Mutating a minibinder against D-ribose pyranase

The binder covered a patch of D-ribose pyranase from Bacilli formed by two helices and the loops beside them. Small and nonpolar side chains made up much of this surface, along with exposed backbone and a few charged groups. The binder, a helical protein of 93 residues, faced it with its second and third helices. All structures and binding effects here were computed rather than measured, and they could be mistaken.

Target sequence: MKKSAVLNSHVSAAIATLGHFDQITINDAGMPIPNNERRIDLAVTKELPKFIDVLANVLSEVAIQRVYLAEEIKTENPDQLAAIKGLIGPAVEIVYMPHEELKANLNNPKNKGNIRTGEITPYSNIALESTVTF

Starting binder: NHEFRRIKREGKRVIKRLDELQEEYKEAKGDEEKQKEIIREFMRRRRRMYVKAMILVRLSPGELTEEEKRQLERLLKELIEKGLELNEVVEEQ

Backbone model:
């Protein structure tokens, strides 16, 4: 059995394809993720899995340089924003954009996977931008 | 529960180590390479501990008492809070 923390085969495959500047996203249950090969639907029911738990799991296996967040999270979900900041560390740049731009980014050619969680708190969406480990 | 007690003990040791690493970061002011190494170790230890505790509380709920679940949830929150504390220390440089 796989010993590393990311057990899901589709998430593992998306992570393995990441080059410099490529992206993977983690999203709340309401994010309109296109029904294509990049959709990775982990949602079982409300709050299962939680956004922050999936984020922690993915971050254990991917090195990132930048994240993209909705501007709206600042006022509408400050607790989630604090949790994100606590997990990504001080060296990772945060870029805020309107939520509509984050939705458009789901179709970015550099985006290798769009993960859907069971998260039901607002604006719980993040694009993770990969860095090099060498 | 054996697994709970092991994770709780490890969690306490990791929290203590994260506090030590924050102090080492402050003491290494002016040595950028040392400070970068300290941040990498901090992040690695914190991320590993978070995933271990999260797996136990989220993926084995039937084996834990409600009090044991609450203690693991507190550990998860504390690990996030340590990350926020490090961010503040780094910004003050």
């Amino acid at each position: 059995m796989k010993k590393s923390a990311v057990l899901n085969s589709h998430v593992s495959a998306a992570i393995a394809t990441l080059g410099h500047f490529d992206q993977i996203t983690i999203n709340d249950a309401g994010m309109p993720i296109p029904n294509n090969e990049r959709r990775i639907d982990l949602a079982v029911t409300k709050e299962l899995p939680k956004f922050i738990d999936v984020l922690a799991n993915v971050l254990s296996e991917v090195a990132i340089q930048r994240v993209y967040l909705a501007e709206e999270i600042k006022t509408e979900n400050p607790d989630q924003l604090a949790a994100i900041k606590g997990l990504i560390g001080p060296a990772v740049e945060i870029v805020y954009m309107p939520h509509e731009e984050l939705k458009a980014n789901l179709n970015n050619p550099k985006n290798k996977g769009n993960i859907r969680t069971g998260e039901i708190t607002p604006y719980s969406n993040i694009a993770l931008e990969s860095t090099v480990t060498f | 529960n054996h697994e709970f007690r092991r994770i709780k003990r490890e969690g306490k040791r990791v929290i203590k180590r994260l506090d030590e690493l924050q102090e080492e970061y402050k003491e290494a002011k002016g040595d950028e390479e040392k400070q970068k190494e300290i941040i990498r170790e901090f992040m690695r230890r914190r991320r590993r501990m978070y995933v271990k505790a999260m797996i136990l509380v989220r993926l084995s709920p039937g084996e834990l008492t409600e009090e044991e679940k609450r203690q693991l949830e507190r550990l998860l929150k504390e690990l996030i809070e340590k990350g926020l504390e490090l961010n503040e220390v780094v910004e003050e440089q």

At the start, the binder's second helix ran from the target's Pro90, past Leu87 and Leu59, to Asp53 and Lys50. Its third helix lay along the target from Ala82 to Pro90. Each mutant was made from the best design so far and compared with it.

1. With L84I, recognition of the target was predicted to deteriorate. Leu84, in the binder's third helix, had rested against the target's Ala82, Lys85 and Gly86, whereas isoleucine reached only Ala82. The binder's Tyr50 and Ile80 also lost touch with the target's Leu87. Isoleucine is as large as leucine but branches closer to the backbone, so shape probably mattered on this shallow surface. Leu84 stayed.

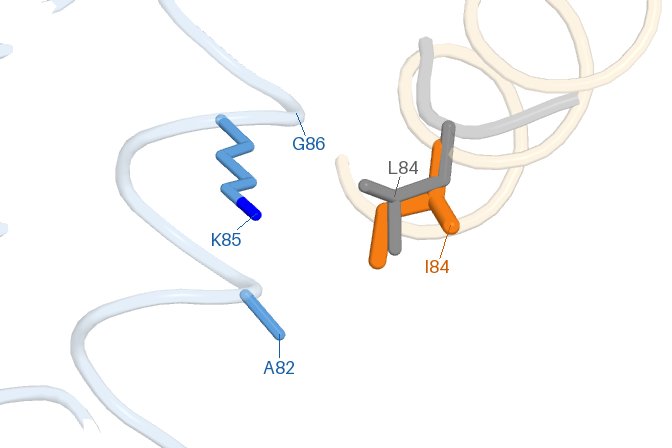
L84I beside the target's Ala82, Lys85 and Gly86, with the old side chain in gray, the new one in orange and target residues in blue. Only one of the repeated predictions is pictured each time, with dashes for its possible hydrogen bonds; only those that persist from model to model count as bonds in the text.

2. The affinity of R47M/I80F was estimated to be far lower than that of the best design so far. In the binder's second helix, Arg47 had lain against the target's Leu59 and hydrogen-bonded to the backbone of Ile88. In the third, Ile80 had covered the target's Ala83 and Leu87. The mutant could not be placed reliably on the target, leaving no new contacts to examine. A bulky ring at position 80 may have been hard to fit, but either mutation could have been responsible, and both were dropped.

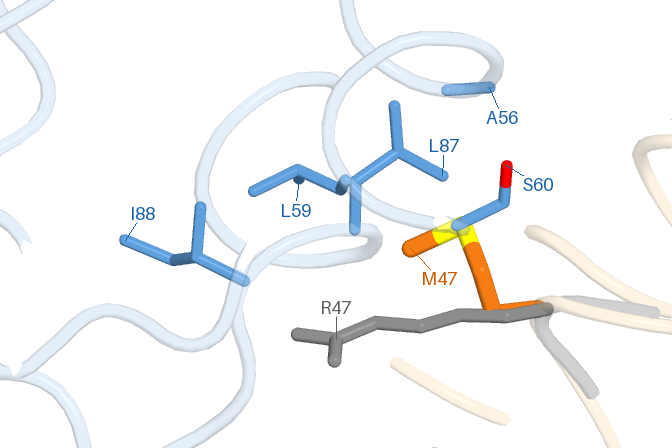
R47M with the target's Ala56, Leu59, Ser60, Leu87 and Ile88.

3. Grafting L21A/E32K/R47V onto the binder improved its modelled grip. Positions 21 and 32, in the first and second helices, had no lasting contact with the target before or after. Val47 gave up arginine's hydrogen bond but sat against the target's Leu59 and Ser60. Around it, the binder's Met43 gained contact with the target's Ile88, Tyr50 shifted from Leu87 to Asp53, and Val51 met Ala56. A compact nonpolar side chain may have let the helix settle closer, although valine's contribution was not isolated. All three mutations were carried forward.

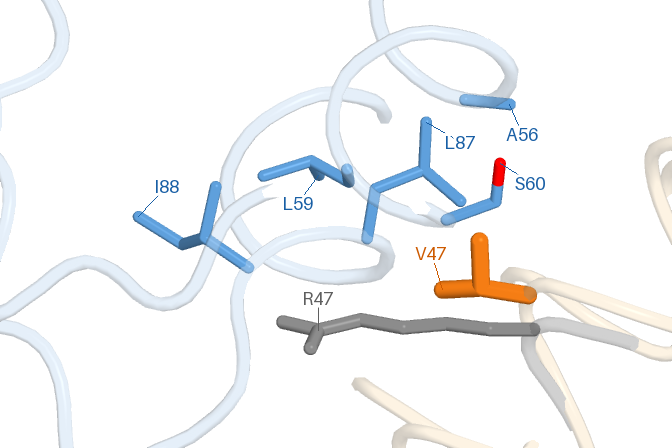
R47V with the target's Ala56, Leu59, Ser60, Leu87 and Ile88.

4. For R58G/L84Y, the computed change in binding was a large decrease. Arg58, in the binder's second helix, had formed a salt bridge with the target's Asp53 and leaned on Lys50, while Leu84 had covered Lys85 and Gly86. No dependable bound arrangement emerged. Glycine cannot form a salt bridge and tends to destabilize helices, and tyrosine is much larger than leucine, so either change was a plausible cause. Neither was kept.

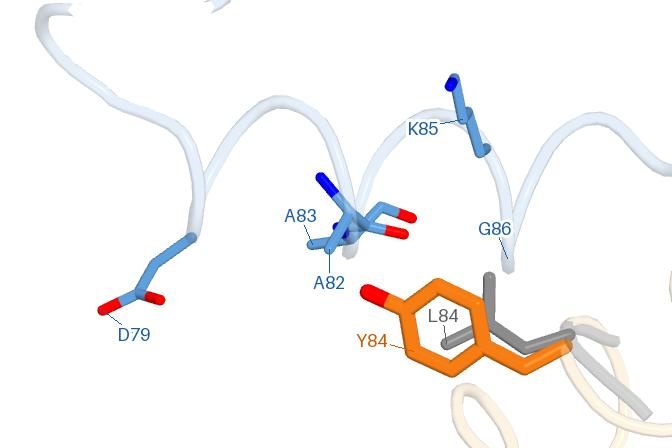
L84Y with the target's Ala82, Ala83, Lys85 and Gly86.

5. Mutant R58N/I80M was classed by the prediction as strongly affinity-reducing, and its placement on the target was also uncertain. Asparagine is short and neutral, unable to reproduce the salt bridge from the binder's Arg58 to the target's Asp53. Methionine put a flexible chain where Ile80 had fitted against the target's Ala83 and Leu87. Like the preceding mutant, this one suggested that Arg58 mattered, but it again changed a second interface residue. It was set aside.

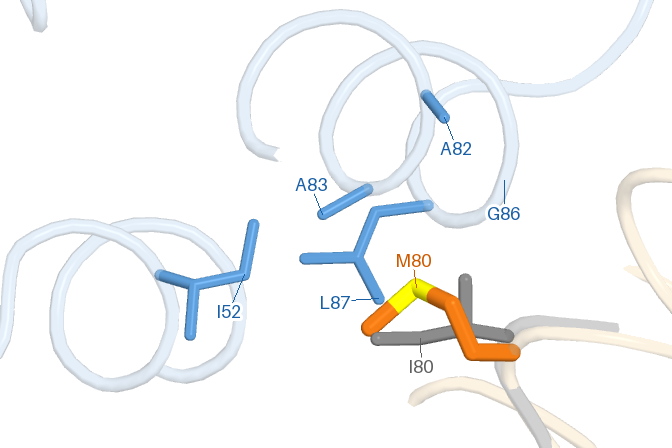
I80M with the target's Ile52, Ala83, Gly86 and Leu87.

6. What R46K/V51K did to predicted binding was leave it about as it was. Both positions lay in the binder's second helix. Lys46 kept arginine's hydrogen bonds to the backbone of the target's Gly86 and Leu87 but no longer nestled against Leu87. Lys51 traded valine's contact with the target's Ala56 for a hydrogen bond to Ser60 and a salt bridge with Glu61, while the binder's Tyr50 lost its packing on Asp53. Exposed polar pairs compete with water, which may explain why the new ones brought no net gain. The mutant was not adopted.

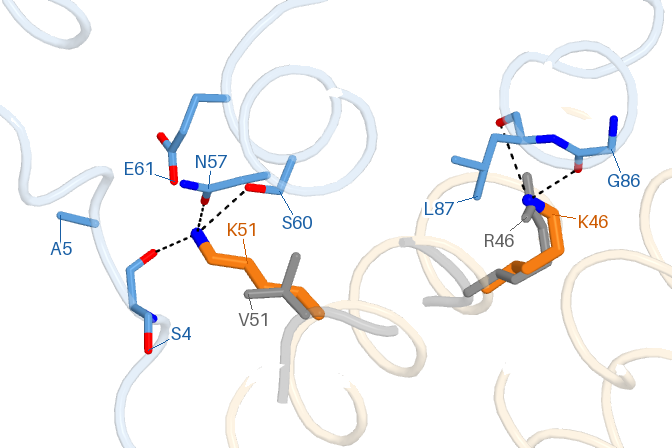
V51K and R46K with the target's Asn57, Ser60, Glu61, Gly86 and Leu87.

7. With K36L/I39A, recognition of the target was expected to improve. Lys36, early in the binder's second helix, had made no stable contact, but leucine reached the target's Ala91. Ala39 also touched Ala91, where isoleucine had rested on Pro90. The binder's Met43 left the target's Gly89 for the hydrophobic Leu59, Ile64 and Val92, and Arg46 lost its packing on Leu87. Less bulk at position 39 and a nonpolar neighbor at 36 may together have seated the helix better against this loop. Both mutations were carried forward.

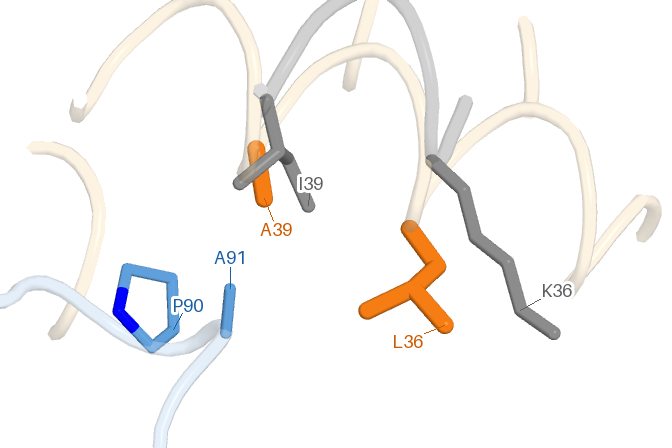
I39A and K36L with the target's Pro90 and Ala91.

8. The affinity of L36W/R40F was estimated to be lower than that of the best design so far. The binder's Trp36 only grazed the target's Ala91, on which leucine had packed, while Phe40, a turn along the helix, made firmer contact with Ala91 than arginine had. The binder's Met43 lost the target's Leu59, Ile64 and Val92. The large rings may have propped the helix away from the surface, and the mutant was discarded.

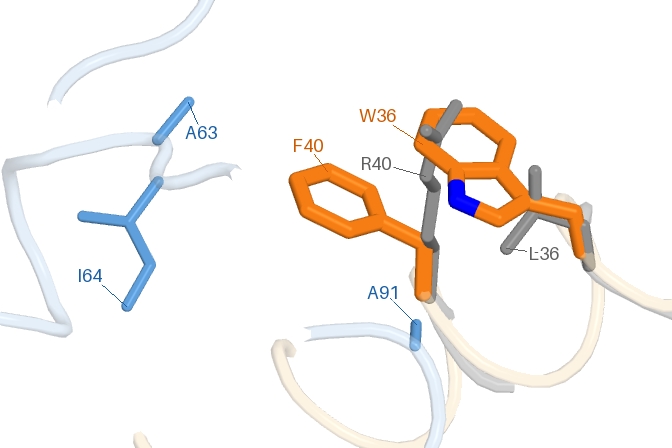
R40F and L36W with the target's Ala63, Ile64 and Ala91.

9. Introducing R40Y/R46N/I80Q loosened the binder's modelled grip. Tyr40 lost arginine's faint contact with the target's Ala91. Asn46 merely brushed the target's Gly86, without the earlier backbone hydrogen bonds. Gln80 kept the target's Ala83 but lost Gly86 and Leu87, and the binder's Met43 lost Leu59 and Ile64. A polar amide seemed a poor partner for the target's Leu87, although the loss could not be assigned to any one mutation. None was retained.

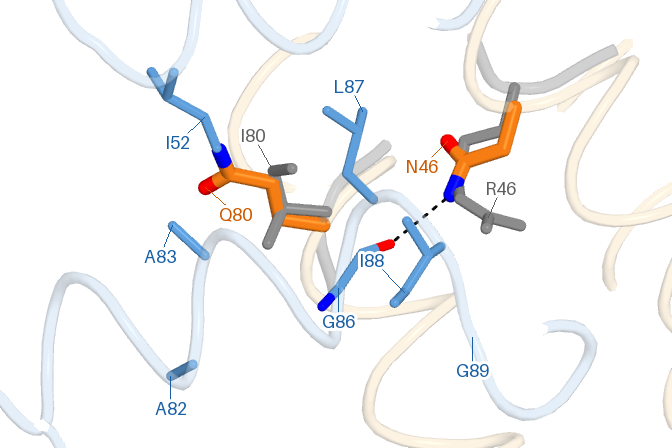
I80Q and R46N with the target's Ala83, Gly86, Leu87 and Ile88.

10. For R46K/N87Q, the computed change in binding was a decrease. Lys46 preserved the hydrogen bonds to the backbone of the target's Gly86 and Leu87. In the binder's third helix, Asn87 had hydrogen-bonded to the backbone of the target's Lys85 and touched Gly89. The longer glutamine bonded to Gly89 instead and touched Pro90. The binder's Ala39 gained the target's Pro90, but Met43 lost Ile64 and Ile80 lost Gly86. Since R46K had been tolerated in mutant 6, glutamine was the likelier cause, though the backgrounds differed. Both mutations were dropped.

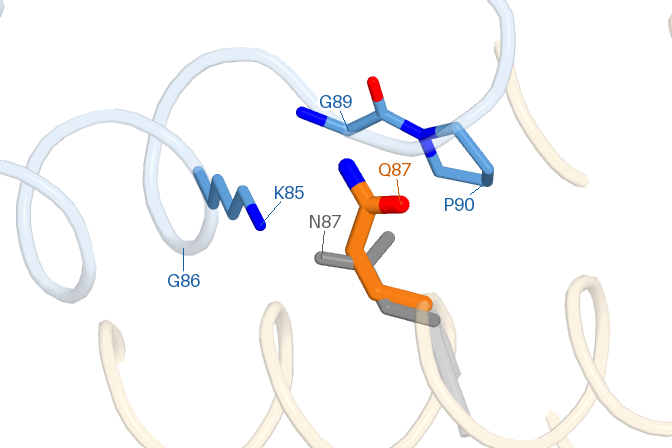
N87Q with the target's Lys85, Gly86, Gly89 and Pro90.

11. Mutant R46L was classed by the prediction as affinity-enhancing. The binder's Leu46 gave up arginine's hydrogen bonds and only skimmed the target's Gly86 and Leu87. The binder's Met43 moved from the target's Leu59 and Ile64 to Leu87 and Gly89, and Leu36 lost Ala91. These contacts did not clearly explain the gain. Perhaps holding a long, charged side chain against the target had cost more than its hydrogen bonds repaid. Leu46 was carried forward.

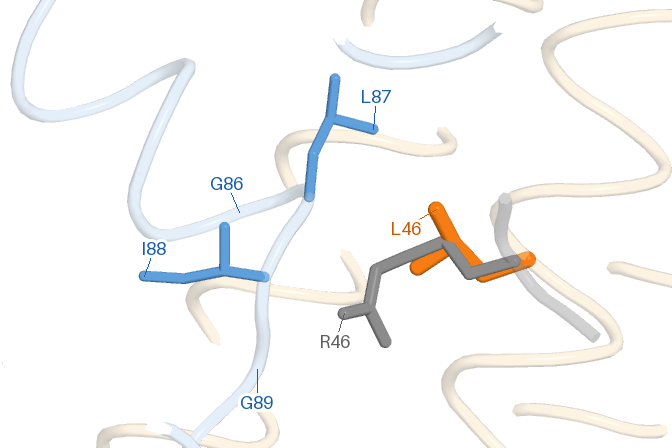
R46L with the target's Gly86, Leu87, Ile88 and Gly89.

12. What L86E did to predicted binding was weaken it. Position 86, in the binder's third helix, touched the target's Pro90 both before and after. The difference was probably chemical, because proline's nonpolar ring suits leucine and offers nothing to compensate a carboxylate for lost water. Leu86 stayed.

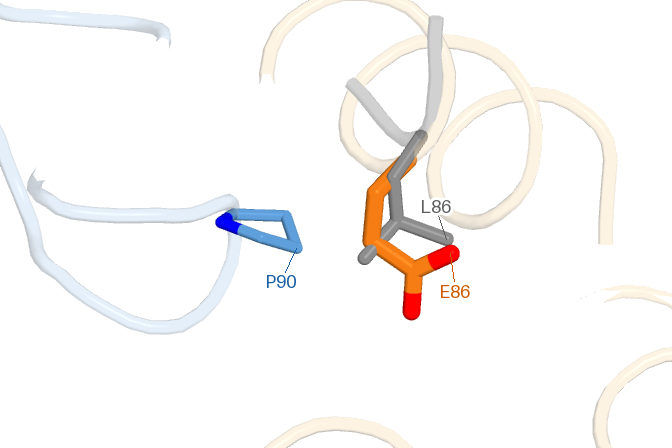
L86E beside the target's Pro90.

13. With V57G, recognition of the target was expected to continue largely unaltered. Neither valine nor glycine at this position in the binder's second helix held a contact with the target. The neighboring Arg58 gained some packing on the target's Asp53, without apparent benefit. Val57 was retained.

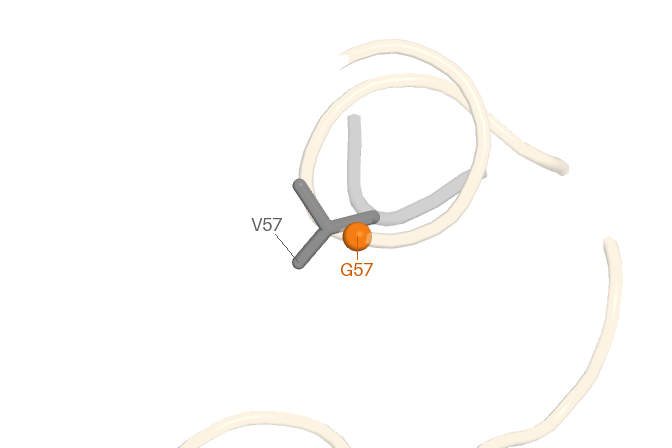
V57G, with no target residue near enough to be drawn.

14. The affinity of E63Q was estimated to be close to that of the best design so far. This binder loop residue made no persistent contact with the target in either form, so its charge presumably had little bearing on the interface. The mutation was not taken up.

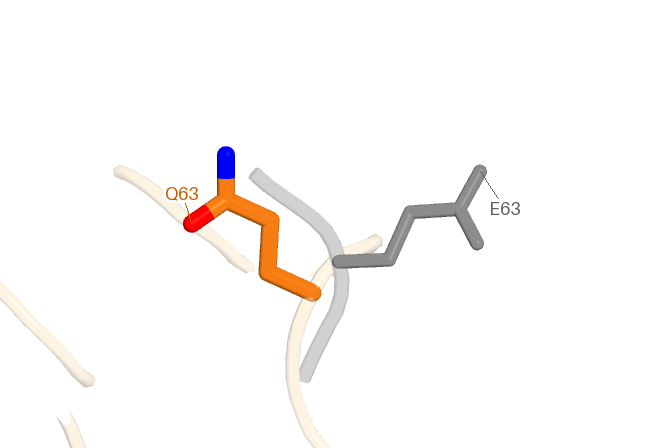
E63Q, with no target residue within drawing range.

15. Grafting L46N onto the binder left its modelled grip essentially unchanged. Asn46 replaced leucine's light contact with a hydrogen bond to the backbone of the target's Gly86, and the binder's Val47 gained the target's Ala56 and Leu87. Position 46 thus accepted a polar or a nonpolar residue, suggesting that leucine's advantage over arginine came from being shorter or uncharged. It also hinted that the other mutations had caused the loss in mutant 9. Leu46 remained.

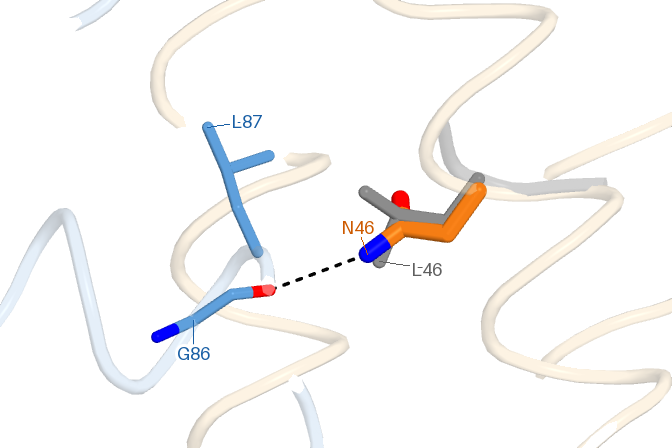
L46N with the target's Gly86 and Leu87.

16. For V47N, the computed change in binding was a decrease. The binder's Val47 had sat snugly against the target's Leu59 and Ser60, whereas asparagine made only glancing contact with Leu59 and Leu87. The binder's Met43 lost the target's Ile88, and Tyr50 lost a hydrogen bond to Asp53. Because the two residues are similar in size, this single mutation suggested that the site needed valine's nonpolar, branched shape. Val47 stayed.

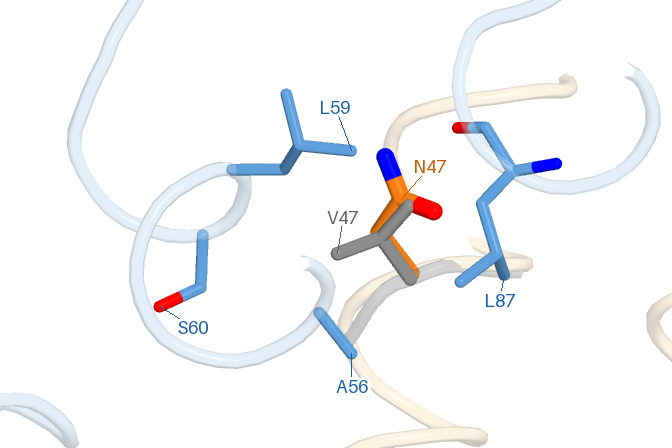
V47N with the target's Ala56, Leu59, Ser60 and Leu87.

17. Mutant I15V/E27A/V90A was classed by the prediction as roughly affinity-neutral. Positions 15 and 27, in the binder's first helix, engaged the target in neither form. Ala90, in the third helix, still touched the target's Pro90, as valine had. The binder's Leu36, Ala39 and Asn87 picked up the target's Ala91, Pro90 and Gly89, respectively, with no overall gain. A smaller side chain seemed sufficient at this edge, but the mutations were not adopted.

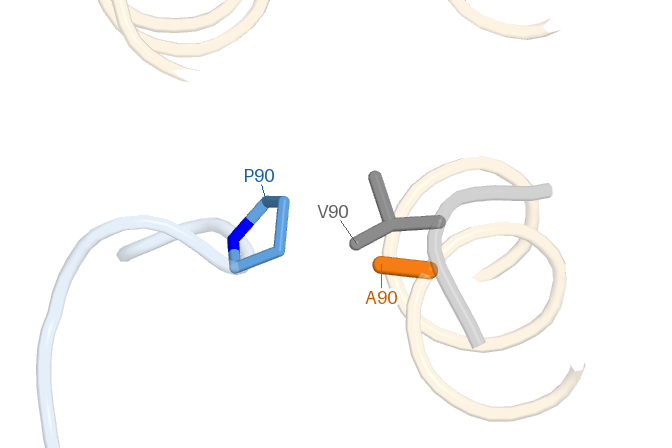
V90A beside the target's Pro90.

The best design overall was mutant 11, which carried L21A/E32K/K36L/I39A/R46L/R47V. It was predicted to bind far better than the starting binder, and its interface was modelled with confidence.

Final binder: NHEFRRIKREGKRVIKRLDEAQEEYKEAKGDKEKQLEIAREFMRRLVRMYVKAMILVRLSPGELTEEEKRQLERLLKELIEKGLELNEVVEEQ

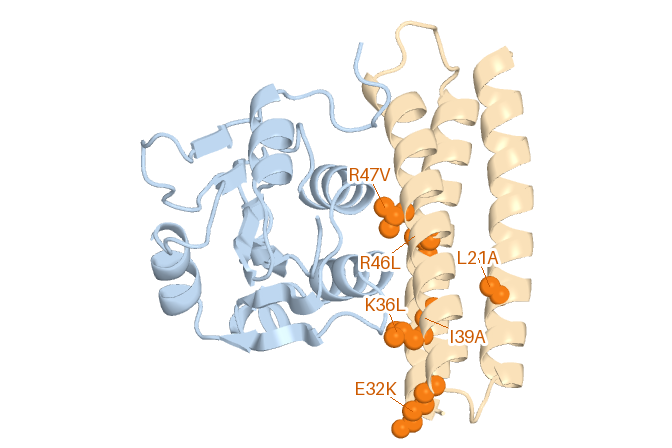
The final complex, with the target in pale blue, the binder in pale orange and the side chains that differ from the start as orange spheres.

For this target, the predictions favored a close-fitting nonpolar core on the binder's second helix. Met43 spanned the target from Leu87 to Pro90, a compact Val47 met Leu59 and Ser60, and Val51 met Ala56. At one end, the binder's Tyr50 covered the target's Ala56 and Leu87 and hydrogen-bonded to Asp53, which also touched Met54 and formed a salt bridge with Arg58. Binder position 46 did best with a shorter, uncharged residue, and Leu36 with Ala39 was favored as a pair.

On the third helix, the predictions favored keeping Ile80 over the target's Ala83 and Leu87, Leu84 against Ala82, Lys85 and Gly86, and Asn87 bonded to the backbone of Lys85. The target's Pro90 suited nonpolar partners, with leucine at binder position 86 and valine or alanine at 90. The clearest changes to avoid were asparagine at binder position 47, isoleucine at 84 and a negative charge at 86. Aromatic rings at 36 and 40 and replacements of Arg58, Ile80 or Asn87 also fared poorly, though they were tested only in combinations.